# Designing a nanobody against CheW

The target is the purine-binding chemotaxis protein CheW from Oryzihumus, or possibly one domain of it.

Target sequence: MNGTRQLSSFTVDDGLFGLDVEHVQEVIRTPRITPVPLAPPAVLGLANLRGQVVTVLDLRTRLGLEPRPGPGAVTVVVRHEGEVVGLVADAPGDVFEVDEDQQDPPPEALTGPPADLISGTCRLPDRLLLVLDVEQAVRVTAPA

Starting nanobody: EVQLVESGGGLVQAGGSLRLSCVASGITIKEDLMAWYRQPPGNERDWVATIYGWFTSYADSVKGRFTVSRDNAKNTLYLQMNSLEPEDTATYYCWDYLRRIWGQGTLVTVSS

The predicted pose of the binder on its target:
């Protein structure tokens, strides 16, 4: 059990993504978001989470997917190196416990905006989970 | 039995187009990481294109000319190849990253 990696998962479109649970503070229904004028495209705005103002990013846009109306239904609240950022995704997934033999480096064939955010893959029994690079995923500005 | 079967290859003139298909049986490939590779005569397999969900990526040599797509209802992966060049001559294979299986390949020959 604790000799394995635990991943909190969520979906964007039909893709399954995950972050180490140690980086996930909570997964909540997407709160009311106050837009920020002139913010980068991936920034949906700000939300007040129990008195703390956090930046909320659209994970769909960070991954380079086509825009769609309205934010996704869930917000993954991520904590990394003293920063707290919300990542909006389409739906929550299960928590997966994975062994080292299920984990692979990012495929070299994965290029472009999604590749900038992916630190590895995990082979689950019936689908592939893409592991997000937490540092890249929480950046407020889109990569160049 | 789990199988990937490519089809749609053939002889085509430079500048022409082909659409390759990869039909999966015994598994459902919906939203899995799938890829097209090609093996030019006498060479190793090279990556061509990848699809995961609606995300796609392409080798530099085919960008703008090739398009990968997937039809989940037909359990089929496609590669649309336009503006074909003689250097695109190869046997094309589909690859299922989750299950690490190859198809048998379909030959594409582009004449000048």
């Amino acid at each position: 059990m604790n000799g394995t990696r635990q991943l909190s998962s969520f979906t964007v479109d039909d893709g399954l993504f995950g972050l180490d649970v140690e980086h996930v503070q909570e997964v909540i229904r997407t709160p009311r978001i106050t837009p920020v004028p002139l913010a980068p495209p991936a920034v949906l705005g700000l939300a007040n989470l129990r008195g703390q103002v956090v930046t909320v990013l659209d994970l769909r846009t960070r991954l380079g997917l086509e825009p769609r109306p309205g934010p996704g239904a869930v917000t993954v609240v991520v904590r990394h190196e003293g920063e707290v950022v919300g990542l909006v995704a389409d739906a929550p997934g299960d928590v997966f416990e994975v062994d080292e033999d299920q984990q692979d480096p990012p495929p070299e064939a994965l290029t472009g905006p999604p590749a900038d955010l992916i630190s590895g893959t995990c082979r689950l029994p019936d689908r592939l989970l893409l592991v997000l690079d937490v540092e890249q995923a929480v950046r407020v500005t889109a990569p160049a | 039995e789990v199988q990937l079967v490519e089809s749609g290859g053939g002889l085509v003139q430079a500048g022409g187009s082909l659409r390759l298909s990869c039909v999966a049986s015994g598994i459902t490939i919906k939203e899995d990481l799938m890829a097209w590779y090609r093996q030019p005569p006498g060479n190793e397999r090279d990556w061509v294109a990848t699809i995961y969900g609606w995300f796609t990526s392409y080798a530099d040599s085919v960008k703008g000319r090739f398009t990968v797509s997937r039809d989940n209802a037909k359990n089929t992966l496609y590669l649309q190849m336009n503006s074909l060049e003689p250097e695109d001559t190869a046997t094309y294979y589909c690859w299922d990253y989750l299950r690490r299986i190859w198809g048998q390949g379909t030959l594409v020959t582009v004449s000048s």

The site centers on strands carrying target F17, L128 and L130. Around them lie nonpolar L63, L65 and P114, a loop running through P107 to T111, and charged D13, D14, D104, R123 and R127. Numbering is sequential along each chain and follows no antibody scheme.

All structures and outcomes here come from prediction, and none has been measured. Each trial makes a replacement in the template, meaning the best nanobody so far.

## Trial 1: T50->D

Replacing T50 in CDR2 with aspartate makes the nanobody far less likely to bind, by the model. The threonine rests against target A109 and hydrogen-bonds to its backbone. The variant has no reliable pose, perhaps because a carboxylate is costly to bury and cannot donate a hydrogen bond.

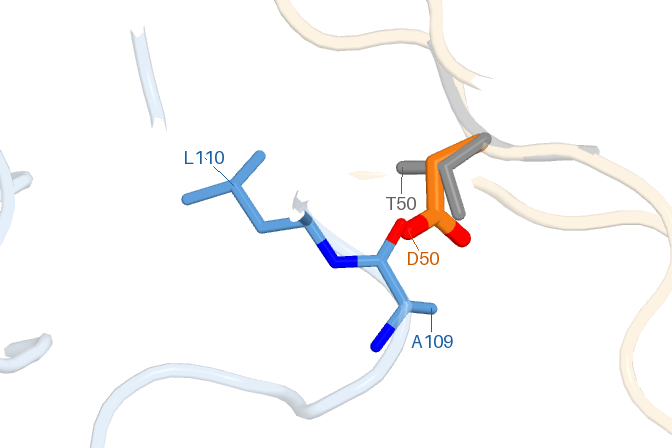
T50->D laid onto the template's pose, with the old side chain gray, the new one orange, and target A109 and L110 blue. Throughout, dashed lines are the polar contacts of just the one model drawn; the text counts only contacts that most of the models share.

## Trial 2: R100->Y

With R100->Y in CDR3, the design ranks lower. The arginine forms a salt bridge with target D104, despite lying near the like charge of target R123. The variant cannot be placed confidently, suggesting that the bridge is worth more than the repulsion costs.

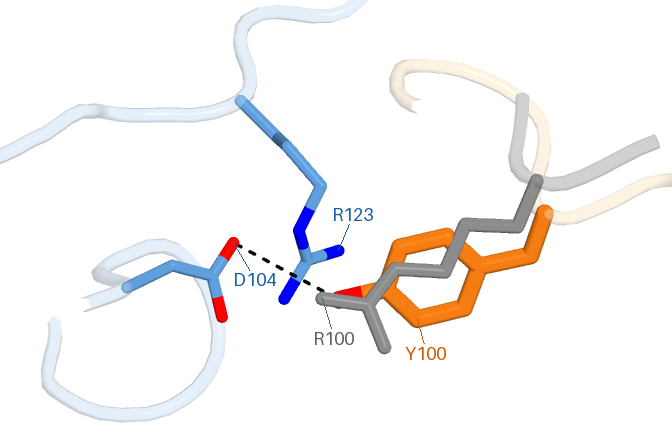
R100->Y beside target D104 and R123.

## Trial 3: Y97->R

Y97->R in CDR3 is predicted to destabilize the complex severely. The tyrosine lies against target P107 and L128, a nonpolar patch that probably accommodates a charge poorly. No dependable pose emerges for the variant.

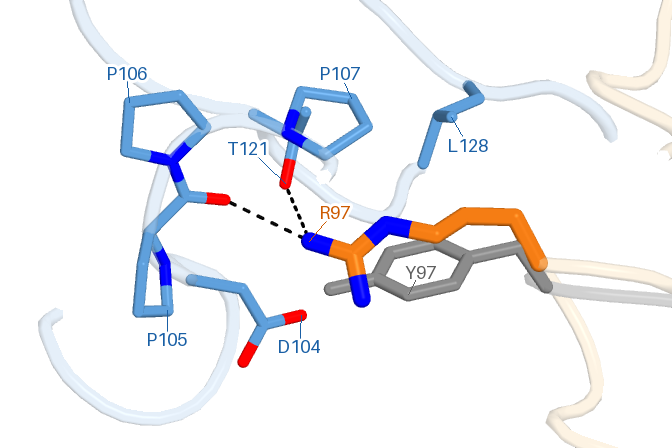
Y97->R near target P107, T121 and L128.

## Trial 4: S57->V

The CDR2 replacement S57->V ranks below the template. The serine hydrogen-bonds to the backbone of target A109 and touches target T111. Valine has no hydroxyl to offer, which may explain the drop, though its position is uncertain.

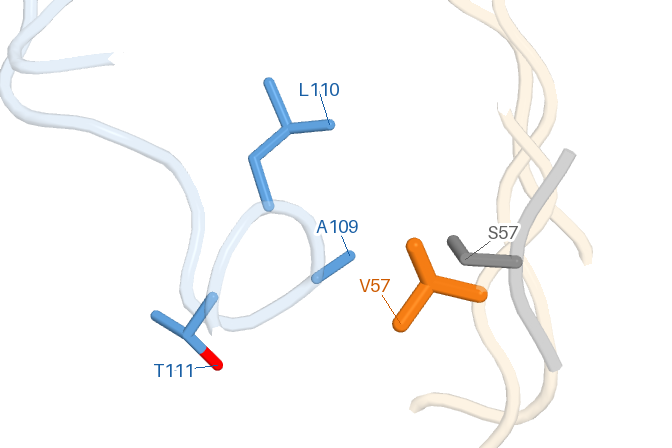
S57->V alongside target A109, L110 and T111.

## Trial 5: W54->F

W54->F in CDR2 leaves the ranking about level, and the template is kept. Tryptophan touches target D13 and L65, while phenylalanine retains only D13. Neighboring binder F55 picks up target F17 and L65, possibly making up the difference.

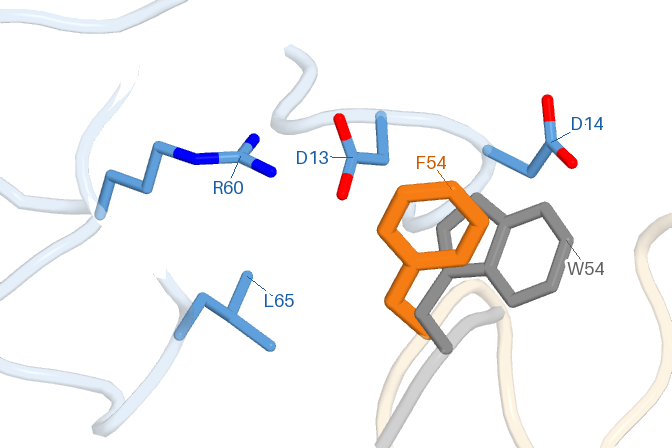
W54->F with target D13, D14, R60 and L65.

## Trial 6: Y97->M

By the model, a nanobody carrying Y97->M is less likely to bind. Its pose is unresolved, but a flexible methionine probably covers target P107 and L128 less well than the flat ring does. The penalty is milder than arginine's, as would suit a nonpolar patch.

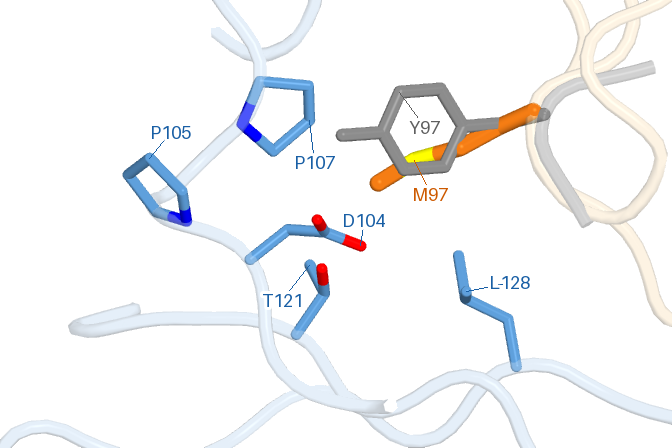
Y97->M near target P107, T121 and L128.

## Trial 7: F55->G

F55->G in CDR2 is predicted to destabilize the complex. The phenylalanine sits against target L110 and P114. Glycine removes that hydrophobic side chain and may loosen the loop, and the model settles on no clear pose.

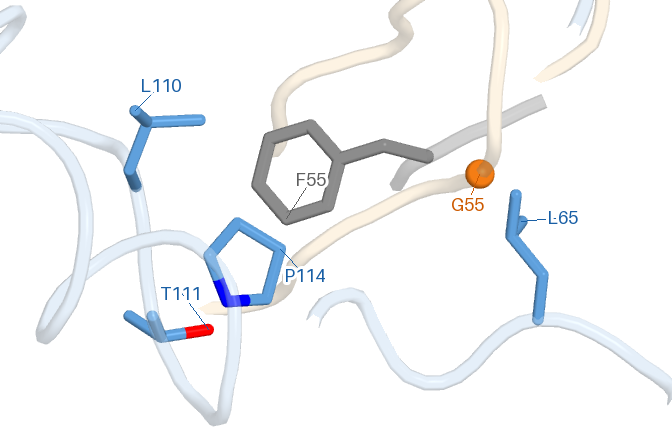
F55->G among target L65, L110, T111 and P114.

## Trial 8: D32->Y

After D32->Y in CDR1, the design ranks far lower. The aspartate has no consistent contact with the target and the variant has no trustworthy pose, so contacts do not explain this result. An effect on the loop's shape is one possibility.

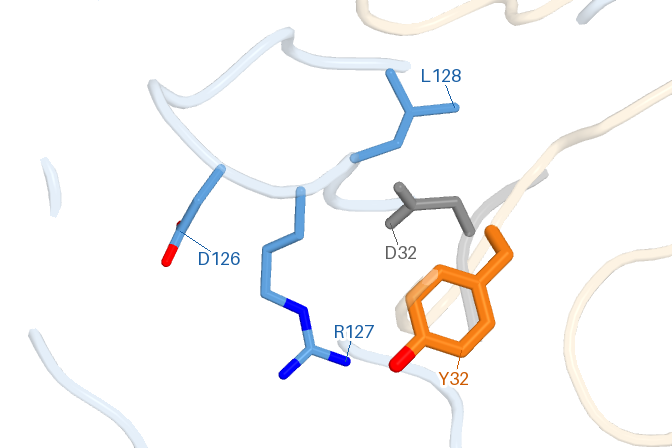
D32->Y with target D126, R127 and L128.

## Trial 9: L98->F

L98->F in CDR3 makes binding less likely, by the model. The leucine fits against target R123, D126 and R127. A larger, rigid ring may suit that space poorly, although the variant's placement is too uncertain to tell.

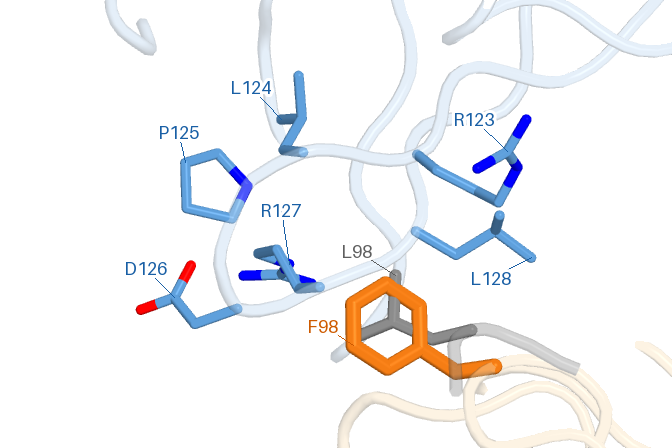
L98->F beside target R123, D126 and R127.

## Trial 10: Y52->L

Y52->L in CDR2 leaves predicted stability essentially unchanged and is not carried forward. The tyrosine contacts target G15 and L130 and hydrogen-bonds to the backbones of target L16 and L128, whereas leucine only grazes L130. New hydrogen bonds from binder W54 to target D13 and from binder S57 to target T111 may compensate.

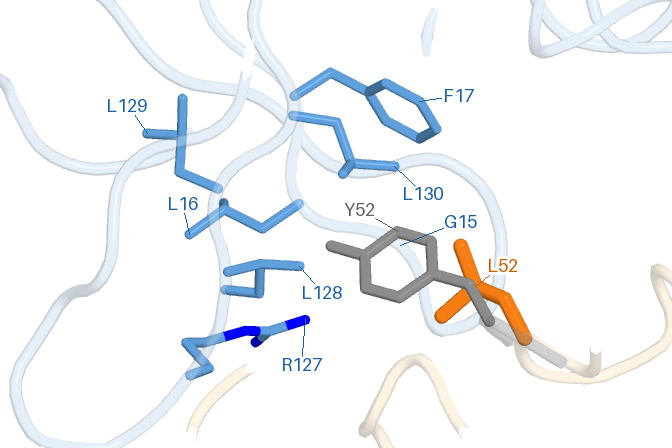
Y52->L with target G15, L16, L128 and L130.

## Trial 11: F55->M

F55->M is predicted to stabilize the complex, and this variant becomes the template. Methionine keeps the contact with target P114 and trades target L110 for F17. Its flexible chain may follow this hydrophobic surface better than a ring, while supplying the bulk glycine lacks. Binder K30 also gains a salt bridge with target D14, and binder W54 reaches target V12.

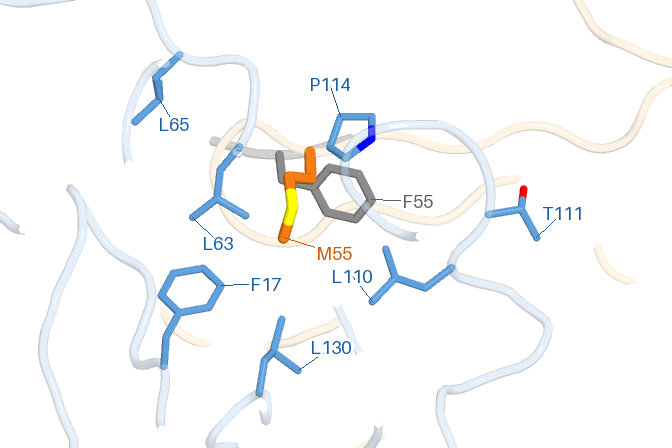
F55->M among target F17, L63, L65, L110 and P114.

## Trial 12: L33->E

With L33->E in CDR1, the model finds binding much less likely. In the template, the leucine nestles against target L110 and L128. Glutamate would probably bury an unpaired charge between those leucines, and the variant finds no convincing pose.

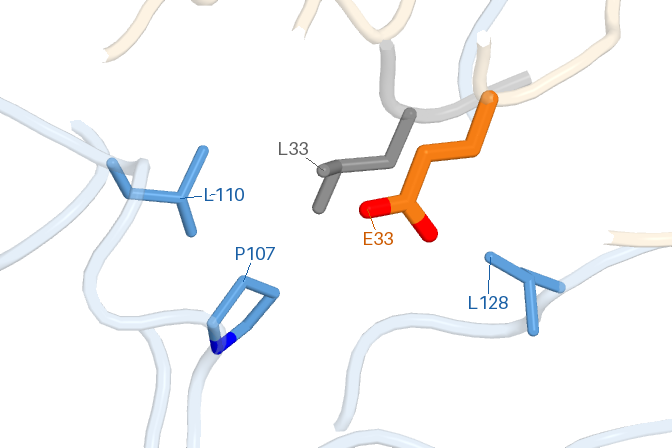
L33->E facing target P107, L110 and L128.

## Trial 13: W54->F

W54->F, now made alongside binder M55, ranks higher and joins the template. Tryptophan touches target V12, D13, F17, L63 and L65 and hydrogen-bonds to the L63 backbone. Phenylalanine keeps only D13, and binder K30 loses its salt bridge.

In exchange, binder E31 gains a backbone-to-backbone hydrogen bond with target L128, while binder L33 and Y52 meet target P107 and L128, respectively. The smaller ring may let the loops settle against the strand. The same replacement is neutral in trial 5, so its value appears to depend on its neighbor at position 55.

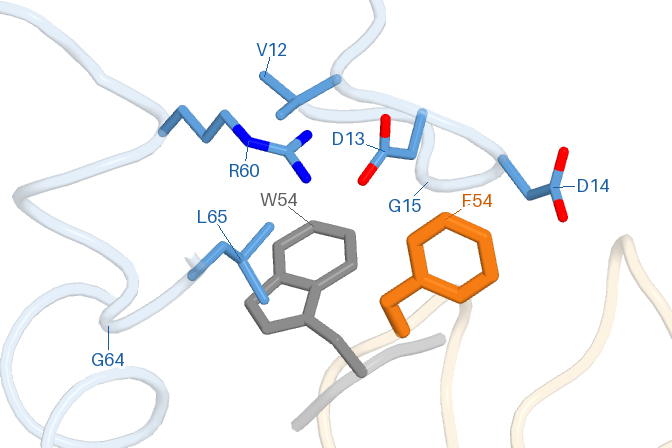
W54->F near target V12, D13 and L65.

## Trial 14: Y52->I

Y52->I ranks far below the template. Here the tyrosine contacts target G15, F17, L128 and L130, with hydrogen bonds to the L16 and L128 backbones. Isoleucine has neither its reach nor its hydroxyl, and the variant cannot be docked with confidence. Since leucine is tolerated in trial 10, either isoleucine's branching fits badly or this template depends more on the tyrosine.

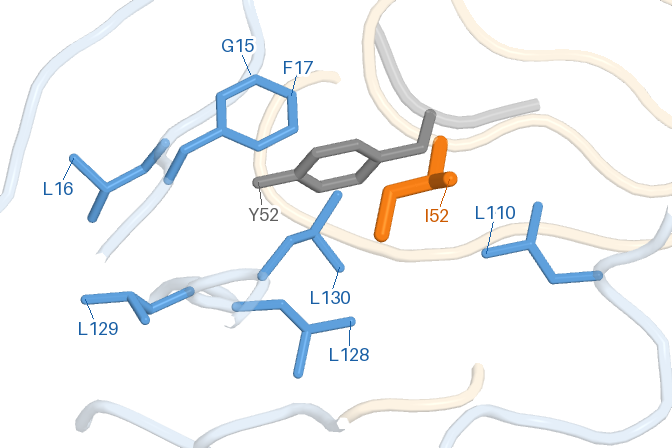
Y52->I with target G15, L16, F17, L128 and L130.

## Trial 15: Y52->M

The model predicts that Y52->M greatly destabilizes the complex. Methionine still touches target G15 and L130 but loses the tyrosine's hydrogen bonds and other contacts. Binder E31 also loses its bond to target L128, binder M55 its contact with target L63, and binder R70 its salt bridge with target D14.

Binder S57 gains a hydrogen bond to target T111, as in trial 10. However, binder F54 cannot supply the side-chain bond that W54 makes there, which may leave less compensation.

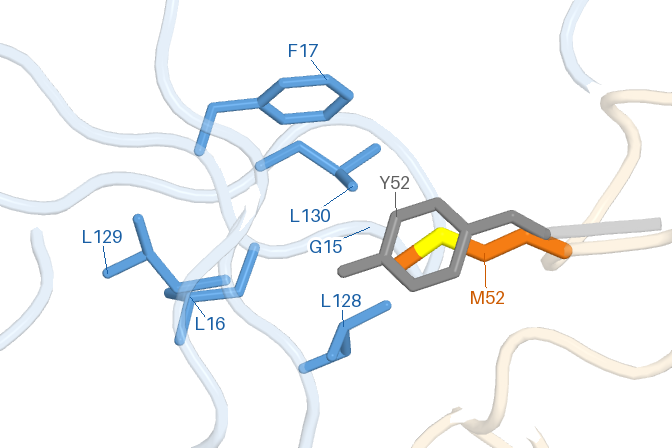
Y52->M beside target G15, L16, L128 and L130.

## Trial 16: F54->I

F54->I is about as likely to bind as the template, by the model, and is not kept. Isoleucine preserves the contact with target D13 and adds target L65, so an aromatic ring seems unnecessary here.

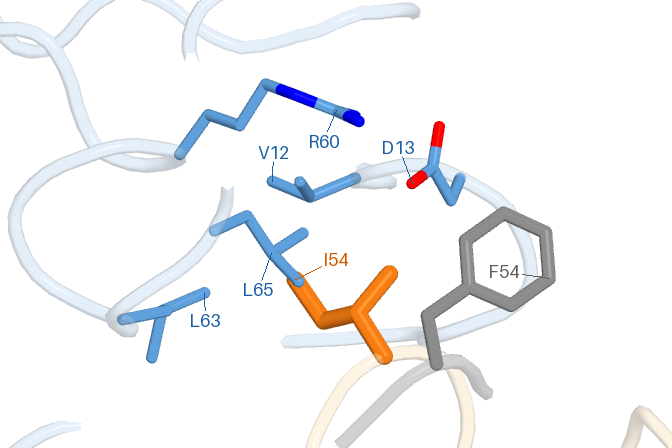
F54->I near target D13, L63 and L65.

## Trial 17: F54->Y

The ranking holds roughly steady with F54->Y, so the template stays as it is. Both rings touch only target D13, and the added hydroxyl finds no evident partner.

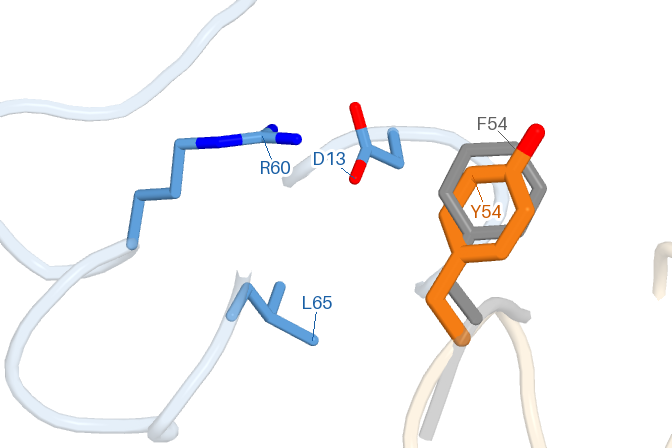
F54->Y with target D13, R60 and L65.

## Trial 18: E31->Y

E31->Y in CDR1 makes the nanobody more likely to bind, by the model, and is carried forward. Both residues lie against target R127 and make the same backbone hydrogen bond with target L128. Binder L98 gains a contact with L128, but contacts explain little else. Tyrosine may cover the arginine better, or removing a negative charge near target D14 and D126 may help.

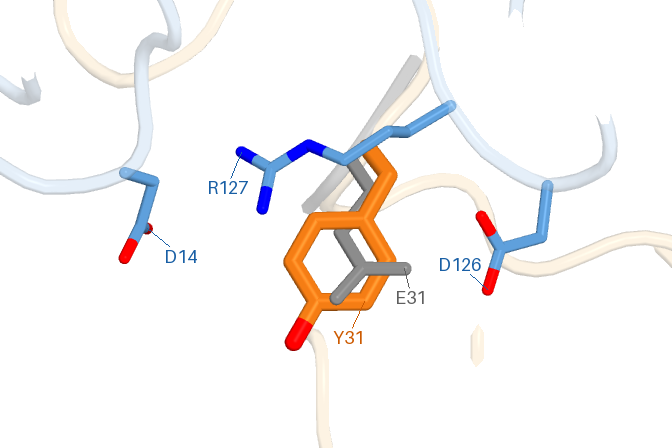
E31->Y near target D14, D126 and R127.

## The resulting design

The best design combines E31->Y, W54->F and F55->M. It ranks far higher than the starting nanobody, and its interface is predicted with confidence.

Final sequence: EVQLVESGGGLVQAGGSLRLSCVASGITIKYDLMAWYRQPPGNERDWVATIYGFMTSYADSVKGRFTVSRDNAKNTLYLQMNSLEPEDTATYYCWDYLRRIWGQGTLVTVSS

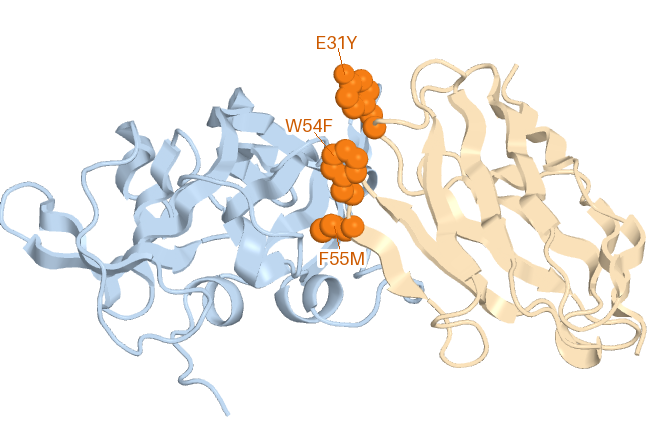
The final complex, with the target pale blue, the binder pale orange, and the side chains from E31->Y, W54->F and F55->M as orange spheres.

## What this target wants from a binder

The predictions favor nonpolar cover for the target's hydrophobic surfaces. Binder L33 and aromatic Y97 lie over target P107 and L128, while flexible M55 fits against target F17, L63, L65 and P114. Beside that methionine, binder position 54 does about equally well with F, I or Y, and less well with W. Near target R127, the model prefers binder Y31 to glutamate and L98 to phenylalanine.

The favored polar contacts are mostly hydroxyls meeting exposed backbone: binder T50 and S57 along the target's A109 to T111 loop, and binder Y52 at target L16 and L128. That tyrosine appears especially important once F54 and M55 are present. Binder R70 and R100 pair with target D14 and D104, respectively.

In the binder, the predictions argue most strongly against charges at 33, 50 or 97, tyrosine at 32, and isoleucine or methionine at 52. They also disfavor glycine at 55, valine at 57, methionine at 97 and tyrosine in place of R100.